The target was a DUF3108 domain-containing protein from Alphaproteobacteria.

Its sequence: MMDRANLSRYRQSLTARVAALCVAGAVLASCYMPARFDAEIELDRQGYYSLKFDGYMVDVGLYKGLVIDKTVSPAEEKEKAAIIERDFRRETSTKDFKYYREGHFKVNWERSGDLLDVKTVTFVRRNELIFHLKYVENSGYIVMEGKSLTKDNRQRLKNMGLDTNGQIRVKTDMPIKSHNAHEEKKDPRDPRYKWLVWNISTIMQGQPRAIFIIE

The starting minibinder: SKEEKEKRLAELQKAMEAAQARVQELEAEKAEREAAGAGPDDPIIKELEQAKENLYEIEDAYFDVKSSIILG

Predicted structure:
């Protein structure tokens, strides 16, 4: 029979192990990873935004269970795929959805609105691996940044056979304070606007980042 | 402190420039080996990949610090 001290230490050890497993699993298993995609953003100096995504995404947990661990049956895959589709189609931002296999699905997603009102917009549901937009109140900045993944986590995804390939484009008439885009060019049809372009060829590349000045 | 962040940023900028130069050097070497008949198994391929991944890591750290300075 464990006394109170032994029971408390045992519960702490179990809690720590479960928490560590949940954190590691939740980071990779609870995210949708963009596999091959095209994303286009418009931001104007009034704070209005337009976001468009077209491409393939991966439910990392489902992929791992199907392809790596082989703990997910075809019947379970069908059930999980139906849940993913239902979850996406609840939002009017989802314009089209199709599940294929091995955790991969294609989505057309569009959203427009007023960033100064909502303060934060995450690009595609549950997927900060692409990026989010945030109005930093009282600073005069709009921040675009993605999810910060460690090199180890990026390598783990790549070792499982997952990778990212795509393009992110931002069109804006706001002054740009800072960015890590691969290209910056004037819009040939309207010189008030600039394009920032990120060409993503591997998950090992760091997150896209930009800071815009509003007003 | 902002002063510490600016010192760190300068260090990262130098590291990033060095990593960029290394990648450019390996790209030129790869092109030379390919012109001489090297195939996809040449060790330059893996060496270049590792140099690019090192550059990506330094770039991410650089912009993390830079954003921190700007945003306060």
């Amino acid at each position: 029979m464990m006394d109170r001290a032994n029971l408390s230490r045992y519960r702490q050890s179990l809690t720590a192990r479960v928490a560590a497993l949940c954190v590691a699993g939740a980071v990779l298993a609870s995210c949708y990873m963009p596999a091959r995609f095209d994303a286009e953003i418009e931001l104007d100096r009034q704070g209005y935004y337009s976001l468009k995504f077209d491409g393939y995404m991966v439910d990392v947990g489902l992929y791992k269970g199907l392809v790596i661990d082989k703990t997910v049956s075809p019947a379970e895959e069908k059930e999980k795929a139906a849940i993913i589709e239902r979850d996406f189609r609840r939002e009017t931002s989802t314009k089209d959805f199709k599940y294929y296999r091995e955790g991969h699905f294609k989505v057309n997603w569009e959203r427009s609105g007023d960033l100064l009102d909502v303060k934060t917009v995450t690009f595609v549901r549950r997927n900060e691996l692409i990026f989010h937009l945030k109005y930093v109140e009282n600073s005069g900045y709009i921040v675009m940044e993605g999810k910060s993944l460690t090199k180890d986590n990026r390598q783990r995804l790549k070792n499982m056979g997952l990778d990212t390939n795509g393009q992110i484009r931002v069109k804006t008439d706001m002054p740009i304070k800072s960015h890590n885009a691969h290209e910056e060019k004037k819009d040939p049809r309207d010189p008030r606007y600039k394009w920032l372009v990120w060409n993503i060829s591997t998950i090992m590349q760091g997150q896209p980042r930009a800071i815009f000045i509003i007003e | 402190s902002k002063e510490e962040k600016e010192k760190r940023l300068a260090e990262l900028q130098k590291a990033m420039e060095a990593a960029q130069a290394r990648v450019q050097e390996l790209e030129a070497e790869k092109a030379e080996r390919e012109a001489a008949g090297a195939g996809p198994d040449d060790p330059i391929i893996k060496e270049l990949e590792q140099a690019k991944e090192n550059l990506y890591e330094i770039e991410d750290a650089y912009f993390d610090v830079k954003s921190s300075i700007i945003l306060g």

Every structure and every effect on binding here was a computational prediction, and none was measured.

We began with three swaps in the binder's second helix: E49I, E53R and F63I. Both glutamates had formed salt bridges with target K158, E53 also touched target M204, and F63 rested on target H179 and N180. The design ranked far below the start, which remained our reference, the best design so far. With no reliable bound structure, the loss could not be traced to one swap.

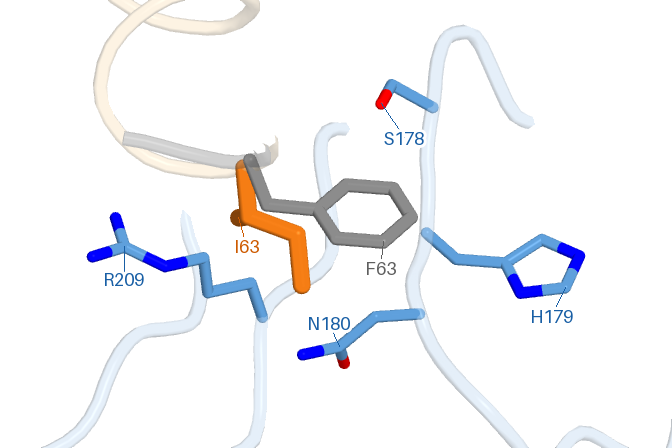
F63I overlaid on the reference pose, with the old side chain gray, the new one orange, and target residues including H179 and N180 blue. Here and below, any dashes link polar atoms that lie close in one sampled model; the discussion ignores those that don't recur across predictions.

Next, D60E lengthened an aspartate that lay against target G206 and paired with R209. The ranking was essentially unchanged, so the reference stood. The glutamate kept those contacts and added a hydrogen bond to the backbone of target Q207, while binder E53 lost its bridge to target K158. Perhaps those changes offset each other.

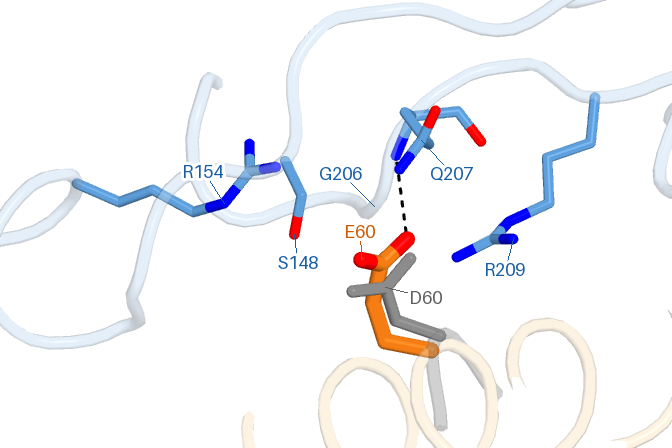
D60E beside target G206, Q207 and R209.

E49A, F63K and L71Q changed the partner of target K158, the ring on target H179 and N180, and a leucine nestled against target Y141, V143 and I211. The result was a large predicted loss, with no dependable placement. A polar amide may have suited that hydrophobic patch poorly, though it was not tested alone.

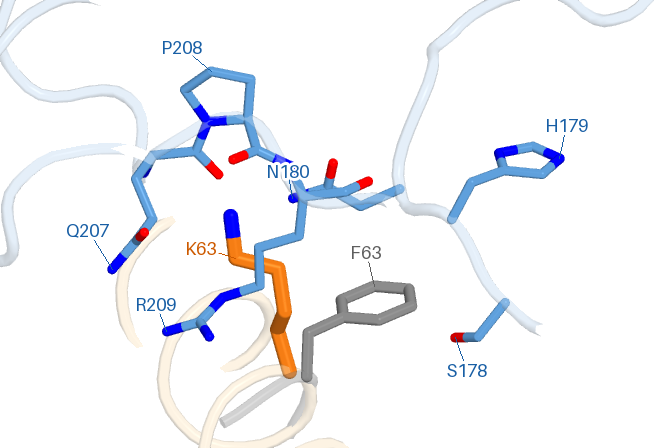
F63K superimposed on the reference pose near target H179, N180 and R209.

Then came E57D, F63Y and S67D. Binder E57 had paired with target K151, F63 lay on target H179 and N180, and S67 only grazed target R209 and I211. This design ranked higher and became the reference, carrying all three swaps forward.

D57 now leaned on target K151 without a salt bridge, and Y63 met target N180 and R209. D67 formed a salt bridge with that arginine and touched target I211, while binder D60 gained a hydrogen bond to the backbone of target Q207. Another carboxylate beside the arginine offered a plausible explanation, but the gain belonged to the trio.

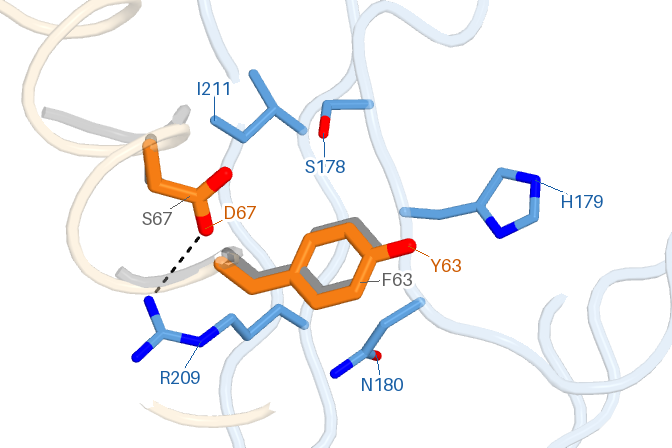
F63Y and S67D with target N180, R209 and I211.

E49L, I70M and L71Y replaced the glutamate paired with target K158, the isoleucine on target Y141, K177 and I211, and the leucine on target Y141, V143 and I211. Together they were predicted to diminish binding sharply. No convincing complex emerged, so a poor fit of flexible methionine and bulky tyrosine on that patch was only a guess.

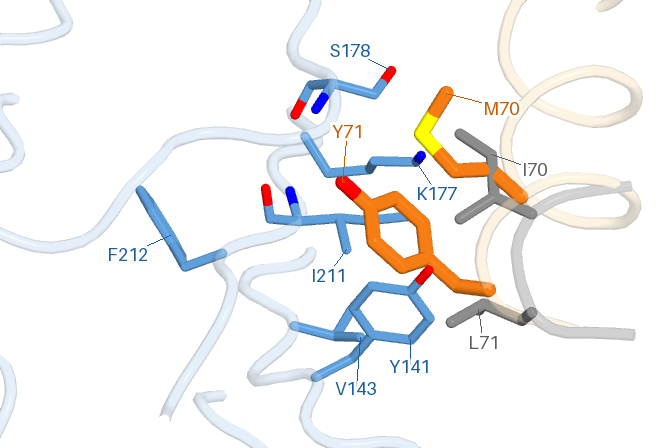
L71Y and I70M laid over the reference pose at target Y141, V143, K177 and I211.

With D67N, I70Y and L71V, the acid paired with target R209 turned neutral, and the neighbors on target Y141 and I211 changed size in opposite directions. This one ranked far lower and could not be placed with confidence. Either the missing charge or the reshaped hydrophobic pair could have contributed.

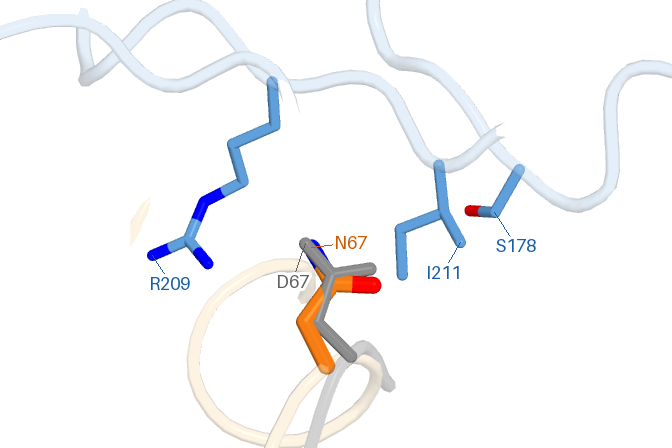
D67N on the reference pose, near target S178, R209 and I211.

What about D57I, Y63L and D67G? The old residues had touched, respectively, target K151, N180 with R209, and R209 with I211. The predicted loss was again large, and the binding mode uncertain. Glycine could offer no salt bridge and tends to loosen helices, which may have compounded the removal of the aromatic ring.

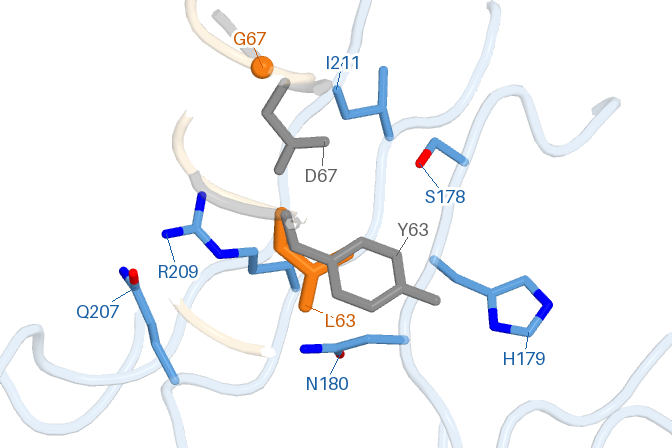
Y63L and D67G mapped onto the reference pose by target N180, R209 and I211.

Another design combined E53M, D57Q and L71I. Binder E53 had contacted target K158 and M204, D57 target K151, and L71 the hydrophobic patch around target V143. It ranked far lower, without a trustworthy pose to explain why. Even leucine to isoleucine moves a branch point, so shape may have mattered alongside the loss of two acids.

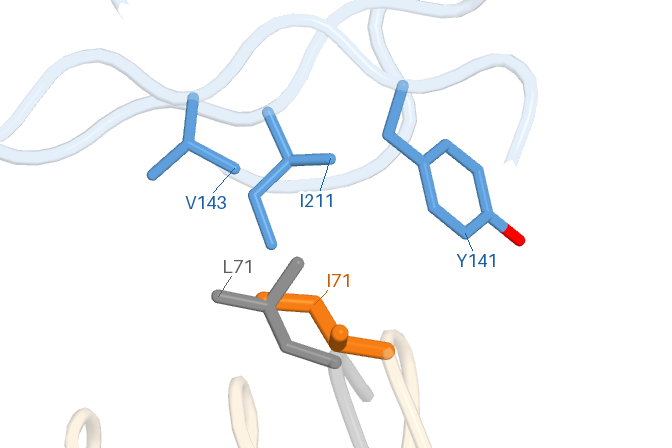
L71I against target Y141, V143 and I211.

The single swap E53Y put an aromatic ring where glutamate had bridged to target K158 and touched M204. It was predicted to boost binding, and this design became the new reference. The tyrosine lay against M204, while the salt bridges to K158 from both binder positions 53 and 49 disappeared. Apparently those charge pairs were dispensable. Methionine's sulfur and nonpolar chain often associate well with aromatic rings, which probably suited this spot better.

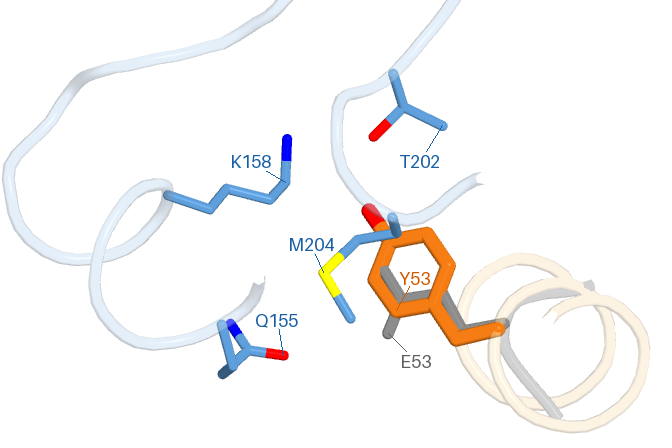
E53Y among target K158, T202 and M204.

On that background we had D57Q, D67S and I70M, altering the contact with target K151, the bridge to target R209, and the packing on target Y141, K177 and I211. A large predicted loss followed, with no clear docking arrangement. Returning to serine gave up the charge at position 67, one possible cause among the three swaps.

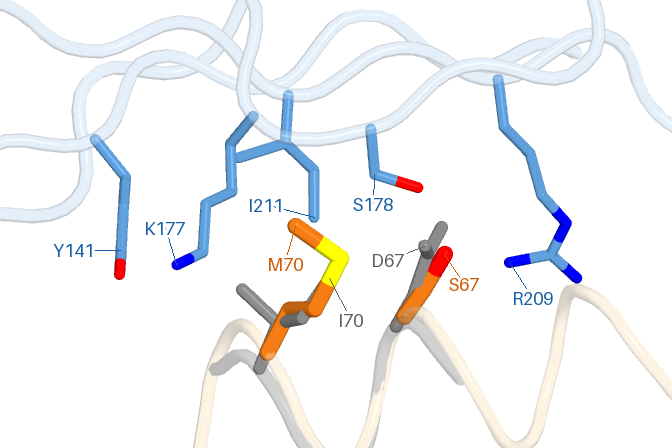
I70M and D67S overlaid on the reference pose with target Y141, K177, R209 and I211.

Y63L, D67E and I70V removed the ring on target N180 and R209, lengthened the acid on R209 and I211, and trimmed the isoleucine on target Y141, K177 and I211. The design ranked far below the reference, and its pose was unreliable. Since the charge was preserved, side-chain reach and shape seemed to matter too.

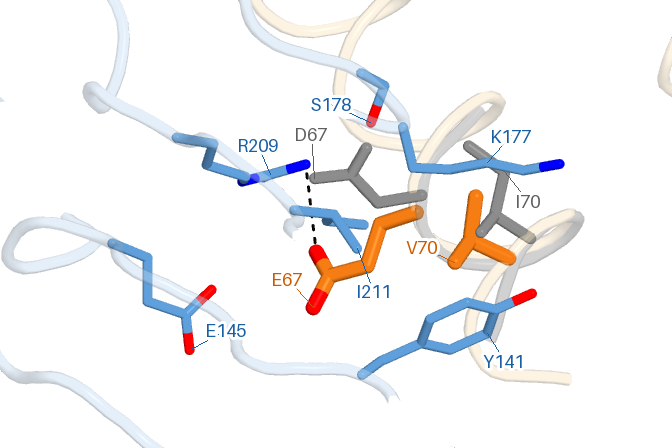
I70V and D67E near target Y141, E145, K177, R209 and I211.

In D60Q, K66Q and L71F, the aspartate had touched target G206 and hydrogen-bonded to the Q207 backbone, the lysine had just brushed target S178, and the leucine sat on target Y141, V143 and I211. These swaps were predicted to diminish binding greatly. Phenylalanine might have crowded the leucine's site, but there was no credible complex to check that against.

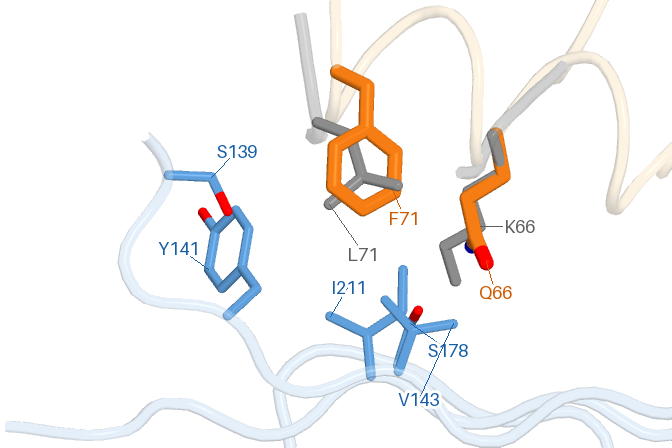
L71F and K66Q with target Y141, V143, S178 and I211.

Y56E, on its own, replaced a tyrosine lying across target M204 and Q205. That design ranked far lower and no longer had a well-defined position on the target. Here the loss could be assigned to one swap. The broad ring probably supplied packing that a smaller, charged side chain could not.

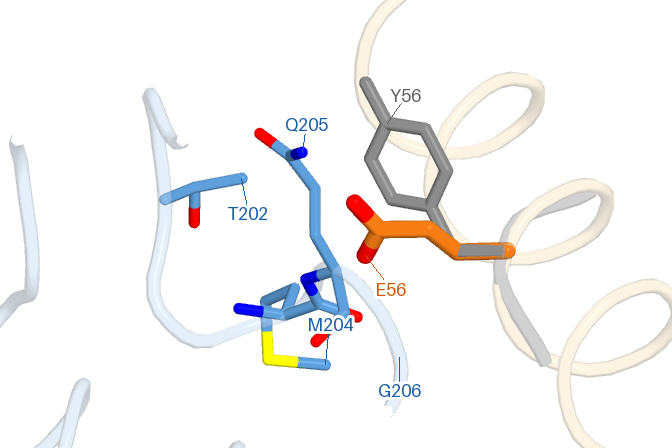
Y56E superimposed on the reference pose beside target M204 and Q205.

We then saw K66Q, D67E and L71I, at the lysine skimming target S178, the aspartate on target R209 and I211, and the leucine on target Y141, V143 and I211. The outcome was a predicted loss. Q66 still made only marginal contact. E67 kept the salt bridge but came close to target E145, a like charge, and I71 no longer reached V143. Repulsion, thinner packing or both could have been responsible.

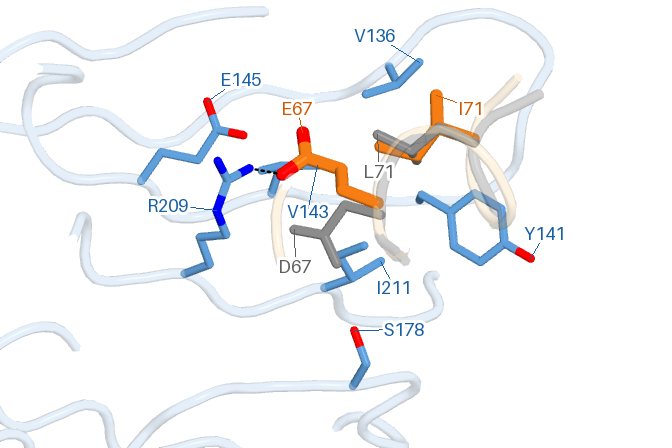
D67E and L71I amid target Y141, V143, E145, R209 and I211.

D67V alone put a nonpolar side chain where aspartate had paired with target R209 and touched I211. It ranked far lower, leaving no believable bound structure. Valine could not pair with arginine, and its branching near the backbone is unfavorable in helices. Any hydrophobic contact with I211 evidently failed to compensate.

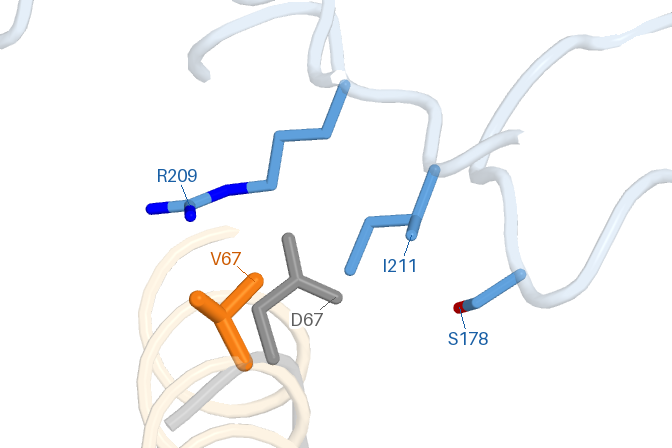
D67V placed on the reference pose next to target R209 and I211.

D57E, D60E and D64E each lengthened an acid by one carbon. Binder D57 had touched target K151, D60 target G206 and Q207, and D64 had bridged to target R209. The set was predicted to diminish binding. E57 and E60 gained salt bridges with target K151 and R154, respectively, yet E64 hardly reached R209. Because D60E alone had earlier been neutral, my suspicion fell on that lost bridge, although neither of the other swaps was isolated.

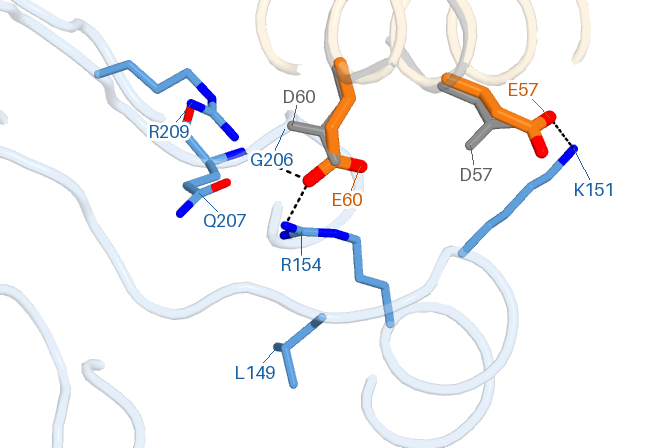
D60E and D57E alongside target K151, R154, G206 and Q207.

D67N by itself kept roughly the shape of the aspartate on target R209 and I211 while removing its charge. This design ranked lower. Asparagine still touched I211 and made a hydrogen bond to target S178, but the salt bridge was gone. That suggested the charge itself mattered, and the polar contact may have been why asparagine cost less than valine.

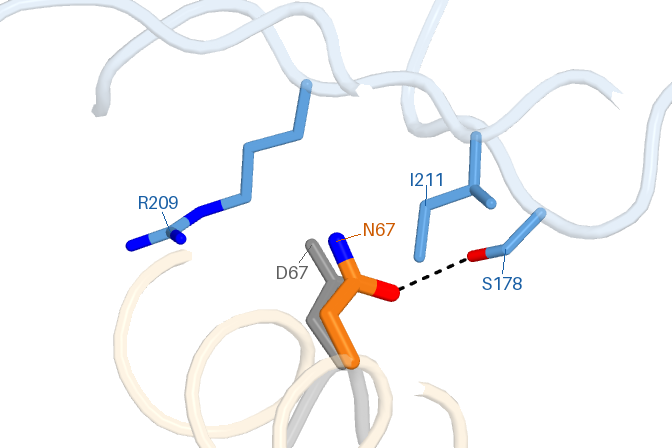
D67N with target S178, R209 and I211.

L71H brought a polar ring to the leucine's place on target Y141, V143 and I211. The predicted loss was large, and the binder's placement became doubtful. Histidine, flat and inclined to hydrogen-bond, probably matched this nonpolar surface poorly, in keeping with the losses in every other design that replaced L71.

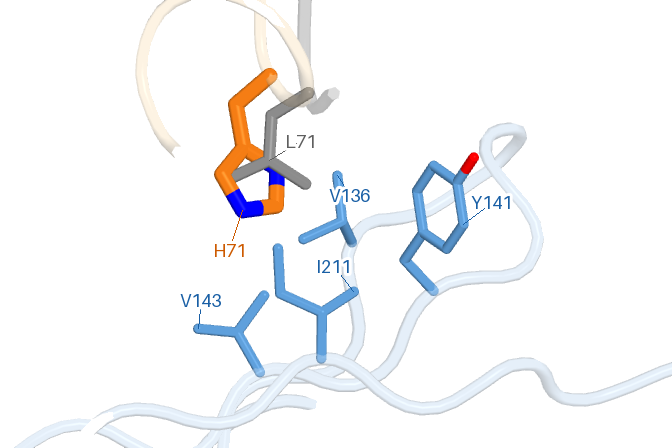
L71H laid over the reference pose at target Y141, V143 and I211.

So the best design carried E53Y, E57D, F63Y and S67D. It ranked far higher than the start, with a confidently predicted interface.

Its sequence: SKEEKEKRLAELQKAMEAAQARVQELEAEKAEREAAGAGPDDPIIKELEQAKYNLYDIEDAYYDVKDSIILG

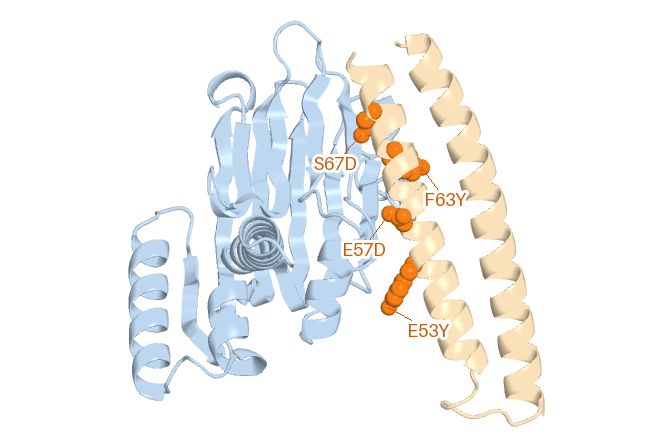
The whole final complex, with the target pale blue, the binder pale orange, and side chains that differ from the start as orange spheres.

What did this target want from a binder? The predictions favored a helix with aromatic residues at one end of its contact face, short acids through the middle, and aliphatic residues at the other end. Binder Y53 and Y56 covered target M204, each supported by a single swap, and the salt bridges to target K158 appeared expendable.

In the middle, the favored arrangement put binder D64 and D67 on target R209, with Y63 against that arginine and target N180. Binder D57 touched target K151, while position 60 reached the backbone of target Q207 and tolerated glutamate. At the far end, binder I70 and L71 covered target Y141 and I211, with the leucine also reaching V143. The evidence for positions 57, 63, 64 and 70 came only from combined swaps, so those preferences were less certain.

The predictions argued most directly against glutamate at 56, a neutral residue at 67 and histidine at 71. More tentatively, they disfavored lengthening the acids at 64 and 67 or reshaping the aliphatic pair at 70 and 71.